# Side-chain replacements in a minibinder against an isochorismatase-like domain-containing protein

The target is an isochorismatase-like domain-containing protein.

Target sequence: MTKKEALLIIDIQNDYFPAGAYPLTNPETAAKNAKLLIEKFRSDGKNIIHIQHISTQVDAGFLLPGTEGANIHEEVAPIPSEKIIIKHSPNSFHETDLLDHLEKEQITDLVVCGMMTQICVDSSVRAAKDYAFNVTLISDACATLDLEFQGQKISAEHVQLSFISALQFFYADVTTTNQFLRQSI

Starting minibinder: SSSSSSSTLQEILRKLYSDRNLTPAQERALEEIAEEVAEVERRIGSSSSSEELLEAAAEVLREEMAKMGDSDEGRIRKRFLLRFLLALEEERER

Structure prediction before any mutation:
């Protein structure tokens, strides 16, 4: 075996879902696909790491400490053998134990999914590449929302395509959930 | 053959990293590892069987990895060596 993989699940938390403070476009599809990845990694006895974002700014309006919105969504609920790492900035490596944990587990490769595609996923994938991890990004297990710049709306679909294509250029191999699961059999 | 043995370590290393996008720091780390692998091959000698070469190389390189520090550069080298060691184990199992 030429690699040792870990699944990195970024910020699949209740505030991103319809009843939450910051709903995304089709977050349920991403969570369902992440659940399939979790089931595969559990079946293979491979490492699973849940990133939970907790905002330190009370006026952020979402992912606030002690709220239901900040809880990890039930579709991807961790079990006791799985690592949970709390972060306070977009980059999952920034001021967290993530790098040390991955090194302790001798991980060489990261399979990445989660939320939001353009911020926490983007920043974490770039950091992982800079730390010399090989990154596989699971495109249909990531979610985002409509953005706006200077009065111009950018649909969630175009946000997704733009950020994923940019990451594919240098930082990550991109695949879908089903393609990944077929290759991993 | 012994010439096939000496090319095996360099071929395994090249196969792992030749098609990957690397930062400048990662390119430097790979170059240093390639030099270390070449030195290991010289020390073990070309007369060793392929299995003997892979086993001895893995032992030497594990010792070298244990000496690497926790600087950013050291962590990059350690991760590249870890992948190489995993590839050596797979070759030994074939």
């Amino acid at each position: 075996m030429t690699k040792k993989e870990a699944l990195l699940i970024i910020d699949i938390q209740n505030d991103y879902f319809p009843a939450g403070a910051y709903p995304l476009t089709n977050p349920e599809t991403a969570a369902k696909n992440a659940k399939l990845l979790i089931e595969k990694f559990r079946s293979d006895g491979k490492n699973i790491i849940h990133i939970q974002h907790i905002s330190t700014q009370v006026d952020a309006g979402f992912l606030l400490p002690g709220t239901e919105g900040a809880n990890i969504h039930e579709e991807v609920a961790p079990i006791p053998s799985e690592k949970i790492i709390i972060k306070h900035s977009p980059n999952s490596f920034h001021e967290t134990d993530l790098l040390d944990h991955l090194e302790k587990e001798q991980i060489t490769d990261l399979v990445v999914c989660g939320m939001m595609t353009q911020i926490c996923v983007d920043s974490s994938v770039r950091a992982a590449k800079d730390y010399a991890f090989n990154v596989t990004l699971i495109s249909d297990a990531c979610a985002t929302l409509d953005l706006e710049f200077q009065g111009q709306k950018i649909s969630a679909e175009h946000v997704q395509l733009s950020f994923i294509s940019a990451l594919q250029f240098f930082y990550a191999d991109v695949t879908t959930t089903n393609q990944f699961l077929r290759q991993s059999i | 053959s012994s010439s096939s043995s000496s090319s095996t370590l360099q071929e395994i290393l090249r196969k792992l990293y030749s098609d990957r996008n690397l930062t400048p720091a990662q390119e430097r780390a790979l170059e240093e590892i390639a030099e270390e692998v070449a030195e290991v091959e010289r020390r073990i000698g070309s007369s060793s069987s392929s299995e003997e070469l892979l086993e001895a190389a893995a032992e030497v390189l594990r010792e070298e990895m244990a000496k690497m520090g926790d600087s950013d550069e050291g962590r990059i080298r350690k991760r590249f060596l870890l992948r190489f060691l995993l590839a050596l184990e797979e070759e030994r199992e074939r």

All structures and binding changes described here are computational predictions, not experimental observations.

## L16R, Q26L, R75I and R79N

Combining L16R, Q26L, R75I and R79N gives a far poorer predicted binder, so the starting design remains the parent sequence. In the parent, binder Arg75 pairs with target Asp100 and Glu103, Arg79 also pairs with Glu103, and Gln26 hydrogen-bonds to the target's Lys129 backbone. The design cannot be placed reliably, but neutralizing both arginines beside an acidic patch is a plausible cause.

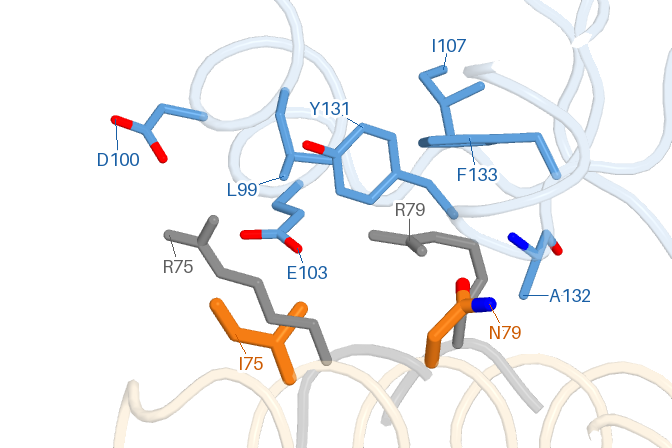
R79N and R75I overlaid on the parent pose, with old side chains gray, new ones orange and target residues, including Asp100 and Glu103, blue. Dashes in these pictures mark polar contacts in a single prediction; the text follows the consensus of the predictions, so the two can differ.

## R20Y, L22N and E90D

Computed binding goes down with R20Y, L22N and E90D, which are discarded. Binder Tyr20 preserves the arginine's contacts with target Asn134, and position 22 still only grazes target Phe170. Binder Glu90 hydrogen-bonds to the target backbone at Met1 and Thr2, whereas the shorter Asp90 reaches only Met1, which may contribute.

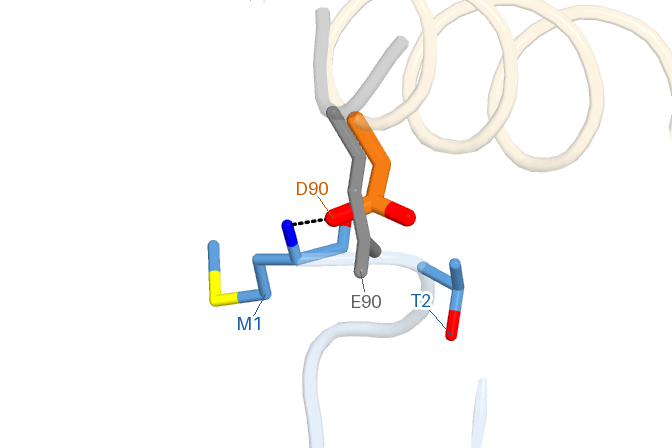
E90D beside target Met1 and Thr2.

## N21G, Q26H and F80I

N21G, Q26H and F80I are predicted to destabilize the complex and are not kept. Binder Gly21 retains a backbone hydrogen bond to target Lys129 but has no side chain to rest against Phe170. Binder His26 and Ile80 still touch target Ala132, though the glutamine's bond to Lys129 disappears. These losses apparently outweigh new contacts from binder Thr23 and Arg83.

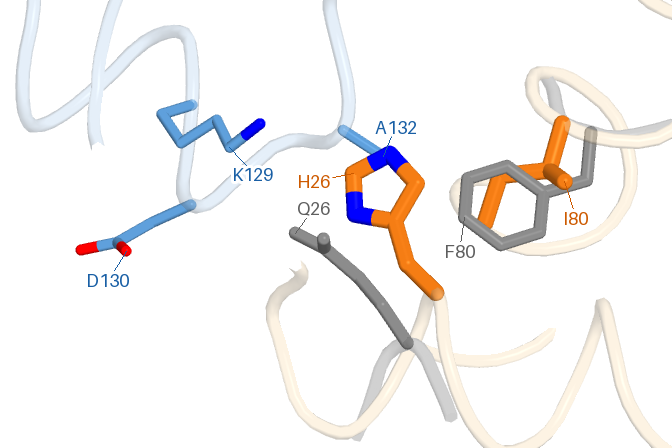
Q26H and F80I near target Lys129, Asp130 and Ala132.

## S1G, R20P, A66K and D70S

S1G, R20P, A66K and D70S leave computed binding essentially unchanged, and the parent sequence stays. Of the replaced residues, only Arg20 steadily touches the target, at Asn134, and proline gives this up. Binder Arg83 also loses its salt bridge to target Asp109, while binder Asp19 gains one to target Lys129. The lost contacts seem dispensable or compensated.

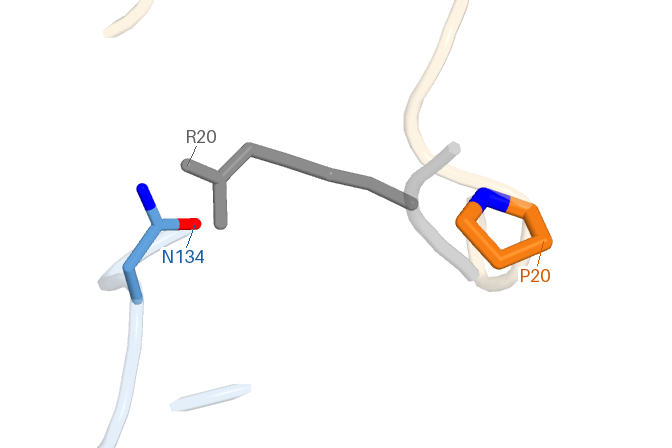
R20P beside target Asn134.

## L22W, R83Y and E90I

With L22W, R83Y and E90I, computed binding goes down sharply, and the design is dropped. In the parent, binder Arg83 meets target Thr108 and Asp109, and binder Glu90 bonds to the target's N-terminal backbone. Tyrosine lacks the arginine's charge and isoleucine's side chain cannot hydrogen-bond, but without a dependable pose the cause is uncertain.

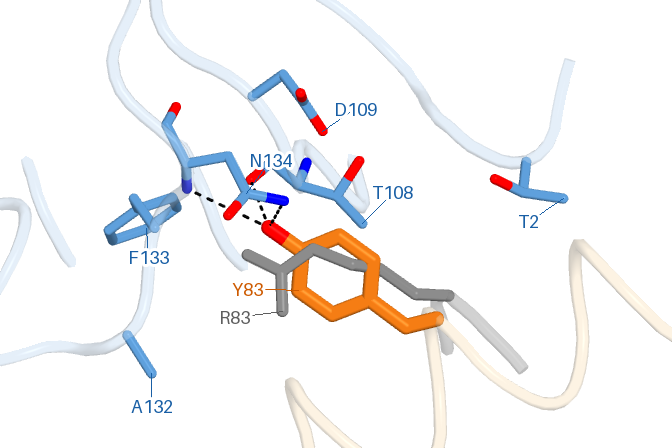
R83Y near target Thr108, Asp109 and Asn134.

## R20P, L22I, R75F and L86H

The design carrying R20P, L22I, R75F and L86H is a much poorer predicted binder and is rejected. Its position on the target is unresolved. Since R20P was tolerated earlier, suspicion falls more on binder Phe75, which cannot form salt bridges, and His86, which puts a polar ring where leucine lay against target Thr2 and Lys3.

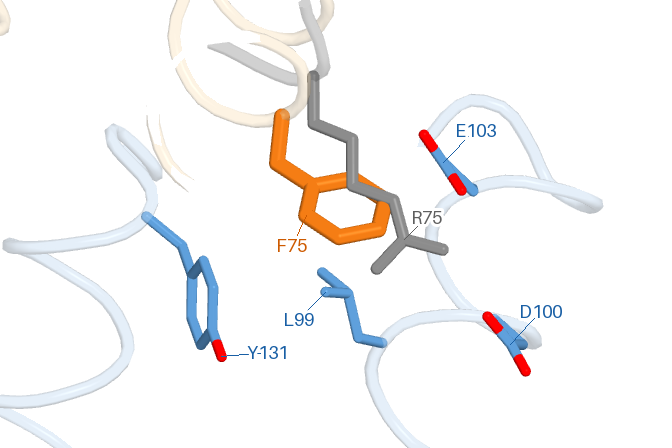
R75F near target Leu99, Asp100 and Glu103.

## R79Q and F80G

R79Q and F80G are predicted to destabilize the complex greatly, and neither is retained. No reliable pose emerges. Glutamine lacks the charge that pairs binder Arg79 with target Glu103, while glycine removes the ring resting on target Ala132 and may loosen the binder's fourth helix. Either could be responsible.

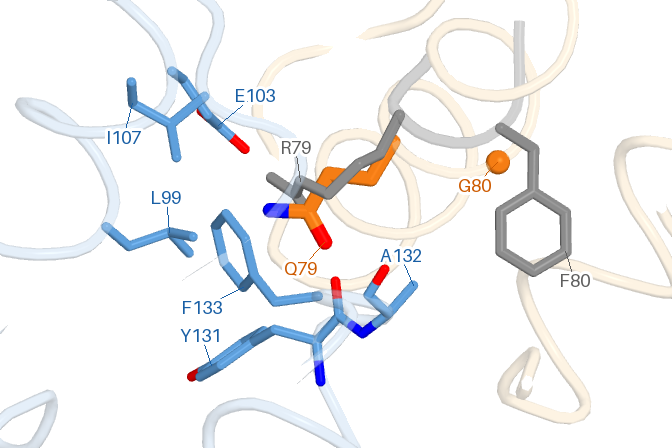
R79Q and F80G overlaid on the parent pose near target Glu103 and Ala132.

## N21W, R83I and L86W

Computed binding falls steeply with N21W, R83I and L86W, so the parent sequence stands. The original residues lie against target Phe170, Thr108 and the N-terminal segment, respectively. The tryptophans may be too bulky for these sites, although the modelled placement is too uncertain to show it.

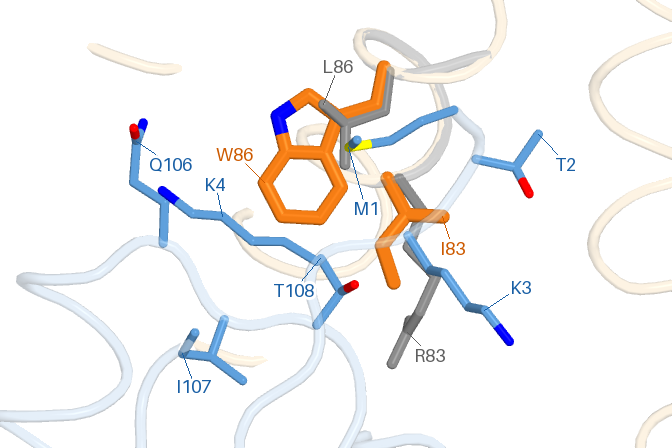
L86W and R83I overlaid on the parent pose near target Thr2, Lys3 and Thr108.

## Q26H and F80Y

Q26H with F80Y gives a better predicted binder, which becomes the parent sequence. Binder His26, in the second helix, keeps the glutamine's hydrogen bond to the target's Lys129 backbone and adds one to the Asp130 backbone. Binder Tyr80 rests on target Ala132 as phenylalanine did, and binder Asn21 gains a bond to the target's Phe170 backbone. His26 made neither of its bonds alongside Gly21 and Ile80, so its value probably depends on its surroundings.

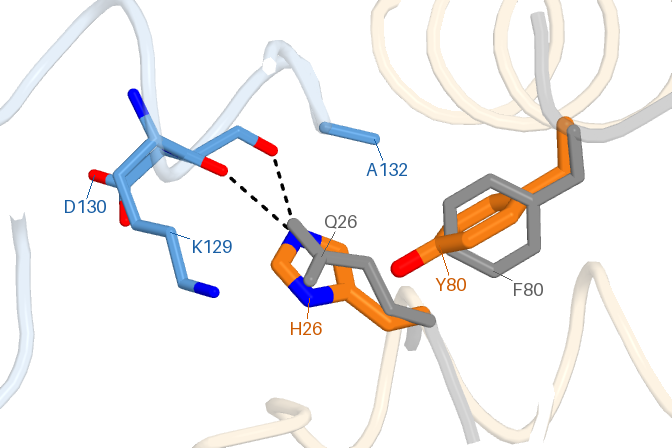
Q26H and F80Y near target Lys129, Asp130 and Ala132.

## R75V, I76V, K78Q and L86K

R75V, I76V, K78Q and L86K are predicted to destabilize the complex severely and are discarded. The parent's Arg75 and Lys78 both pair with target Glu103, and its Ile76 touches target Asp130 and Tyr131. The new contacts cannot be assigned, but removing positive charge from this face again looks costly.

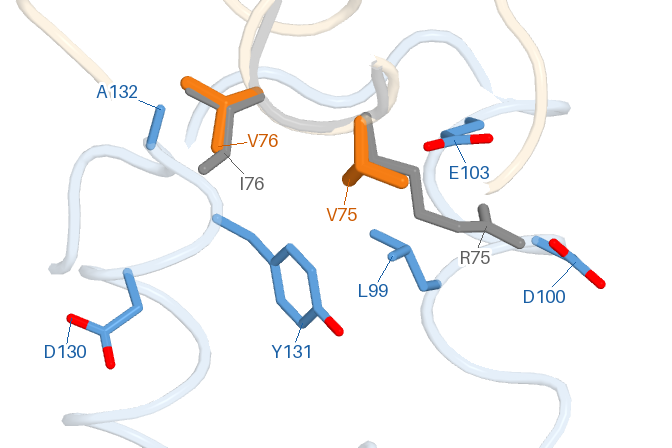
R75V and I76V overlaid on the parent pose near target Asp100, Glu103 and Tyr131.

## S6V, S7R and K15E

Computed binding holds about level with S6V, S7R and K15E, which are not adopted. Binder positions 6 and 7 make no lasting target contact. Binder Glu15 touches target Met1 just as lysine did, suggesting that this contact is indifferent to charge.

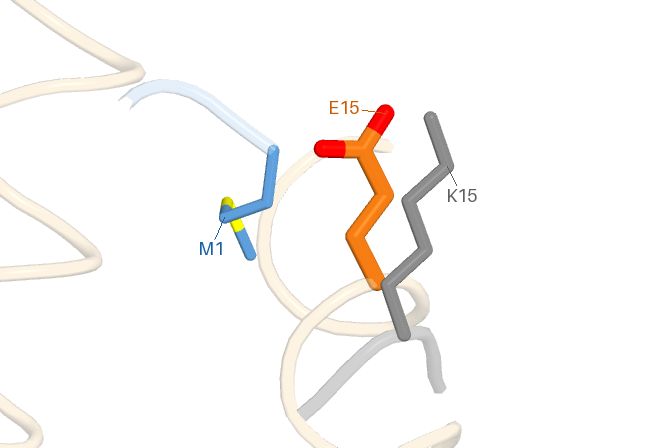
K15E beside target Met1.

## K15E, R79Q, Y80I and L86D

Together, K15E, R79Q, Y80I and L86D make a far poorer predicted binder, which is set aside. It has no trustworthy pose. K15E was tolerated before, so likelier causes are the loss of binder Arg79's pairing with target Glu103, the missing ring over target Ala132, or a carboxylate replacing leucine against target Thr2.

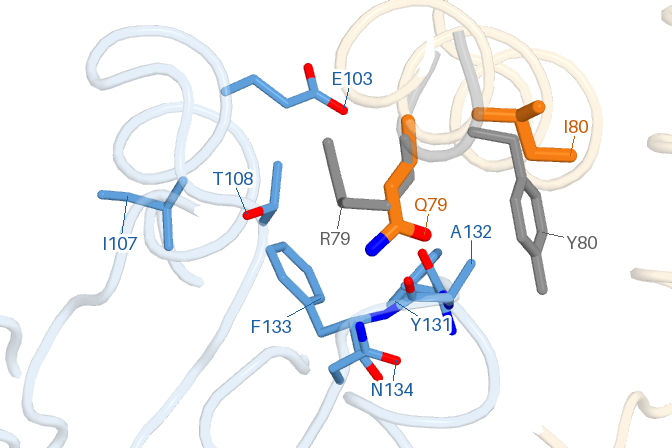
R79Q and Y80I overlaid on the parent pose near target Glu103, Ala132 and Phe133.

## Y17R, I33V and D70K

Y17R, I33V and D70K are predicted to stabilize the complex, and all enter the parent sequence. Binder Lys70, in a loop, forms a salt bridge with target Asp100, where aspartate made no steady contact. Positions 17 and 33 remain off the interface, so the charge reversal is the likeliest explanation, though it is not tested alone.

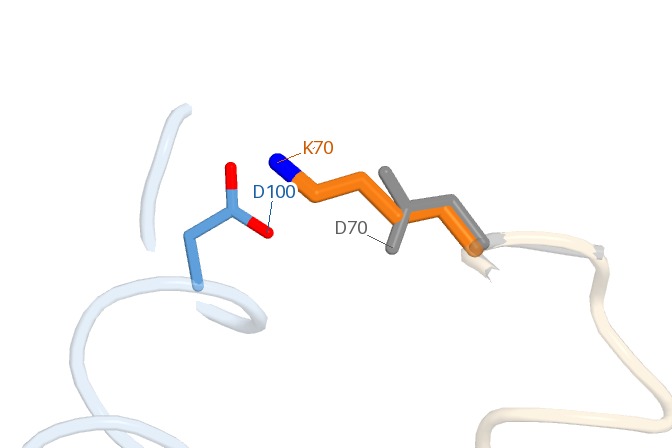
D70K beside target Asp100.

## S5A, K15E, G74D and R77K

Computed binding goes up with S5A, K15E, G74D and R77K, and all are carried forward. Only binder position 15 steadily touches the target, at Met1 both before and after, so the contacts do not explain the gain. Replacing serine and glycine within helices might steady the binder's fold.

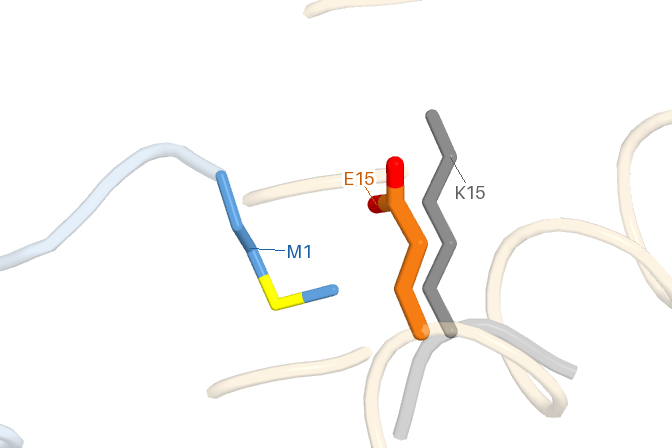
K15E next to target Met1.

## E15R and R75M

The design with E15R and R75M is a poorer predicted binder and is not kept. Binder Arg15 still touches target Met1. Binder Met75 stays against target Leu99 and Glu103 but loses the Tyr131 contact and the salt bridges to Asp100 and Glu103, and binder Arg79 loses its salt bridge too. Nonpolar contact appears insufficient to replace the charge here.

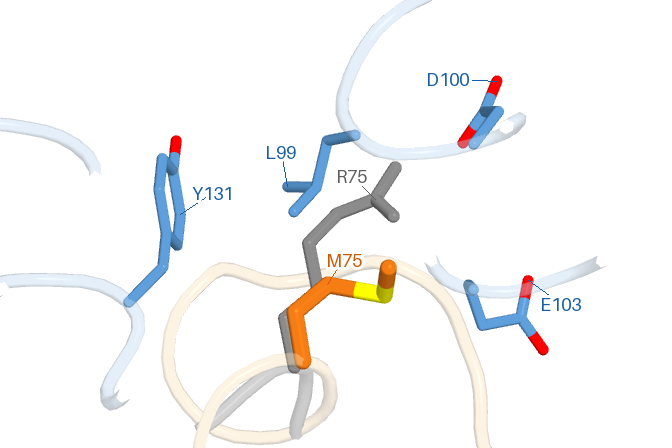
R75M near target Leu99, Asp100, Glu103 and Tyr131.

## K70Y, Y80M and R83Q

K70Y, Y80M and R83Q lower computed binding, leaving the parent sequence in place. Binder Tyr70 forfeits the salt bridge to target Asp100, while binder Met80 still meets target Ala132. The shorter Gln83 touches target Thr108 but lacks the arginine's hydrogen bonds to Asn134 and the Ala132 backbone. The lost polar contacts probably contribute.

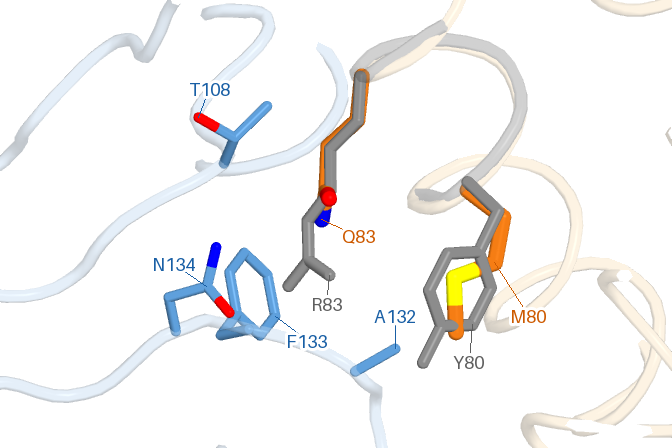
R83Q and Y80M near target Thr108, Ala132 and Asn134.

## T23Y, H26Y and R79V

T23Y, H26Y and R79V are predicted to destabilize the complex strongly and are rejected. Binder Tyr23 adds a hydrogen bond to target Asp130, and binder Tyr26 keeps the histidine's bonds. However, binder Val79, while still touching target Ala132 and Phe133, cannot bond to Glu103 or the Tyr131 backbone. Binder Asn21 also loses its hydrogen bonds, perhaps because the larger rings shift its loop.

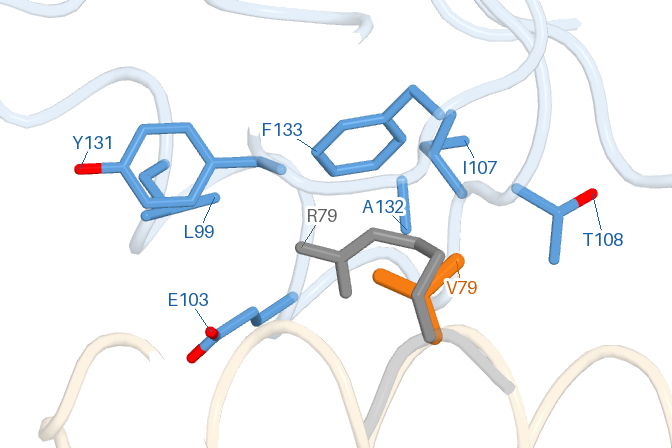
R79V near target Glu103, Tyr131 and Phe133.

## Final design and what the predictions favor

The best design carries S5A, K15E, Y17R, Q26H, I33V, D70K, G74D, R77K and F80Y, and is a far better predicted binder than the start.

Final sequence: SSSSASSTLQEILRELRSDRNLTPAHERALEEVAEEVAEVERRIGSSSSSEELLEAAAEVLREEMAKMGKSDEDRIKKRYLLRFLLALEEERER

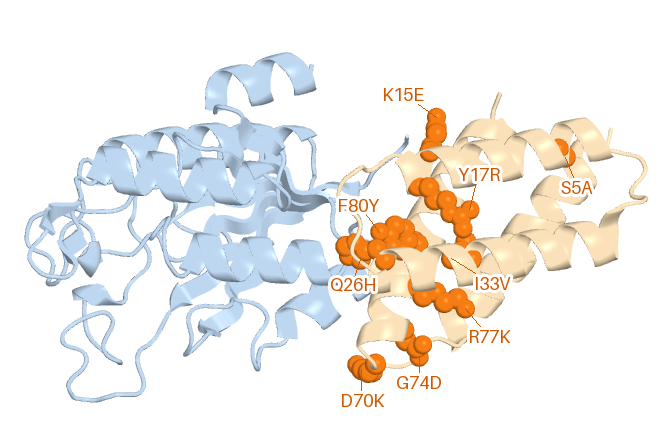
The final complex, with the target pale blue, the binder pale orange and side chains that differ from the start as orange spheres.

Because the replacements come in groups, preferences at single positions are inferences. The predictions most consistently favor positive charge facing target Asp100 and Glu103, supplied by binder Arg75 and Arg79 with Lys70 and Lys78. They also favor side chains that hydrogen-bond to the target backbone, as binder Asn21, His26, Arg83 and Glu90 do. An aromatic residue at binder position 80 suits target Ala132, and leucine at 86 suits target Thr2 and Lys3. Binder position 15 accepts either charge, and Arg20 appears replaceable.

The changes to avoid, by these predictions, are neutral residues at binder positions 75 and 79, shorter or uncharged ones at 83 and 90, glycine or tryptophan at 21, loss of the ring at 80, and bulky or polar residues at 86.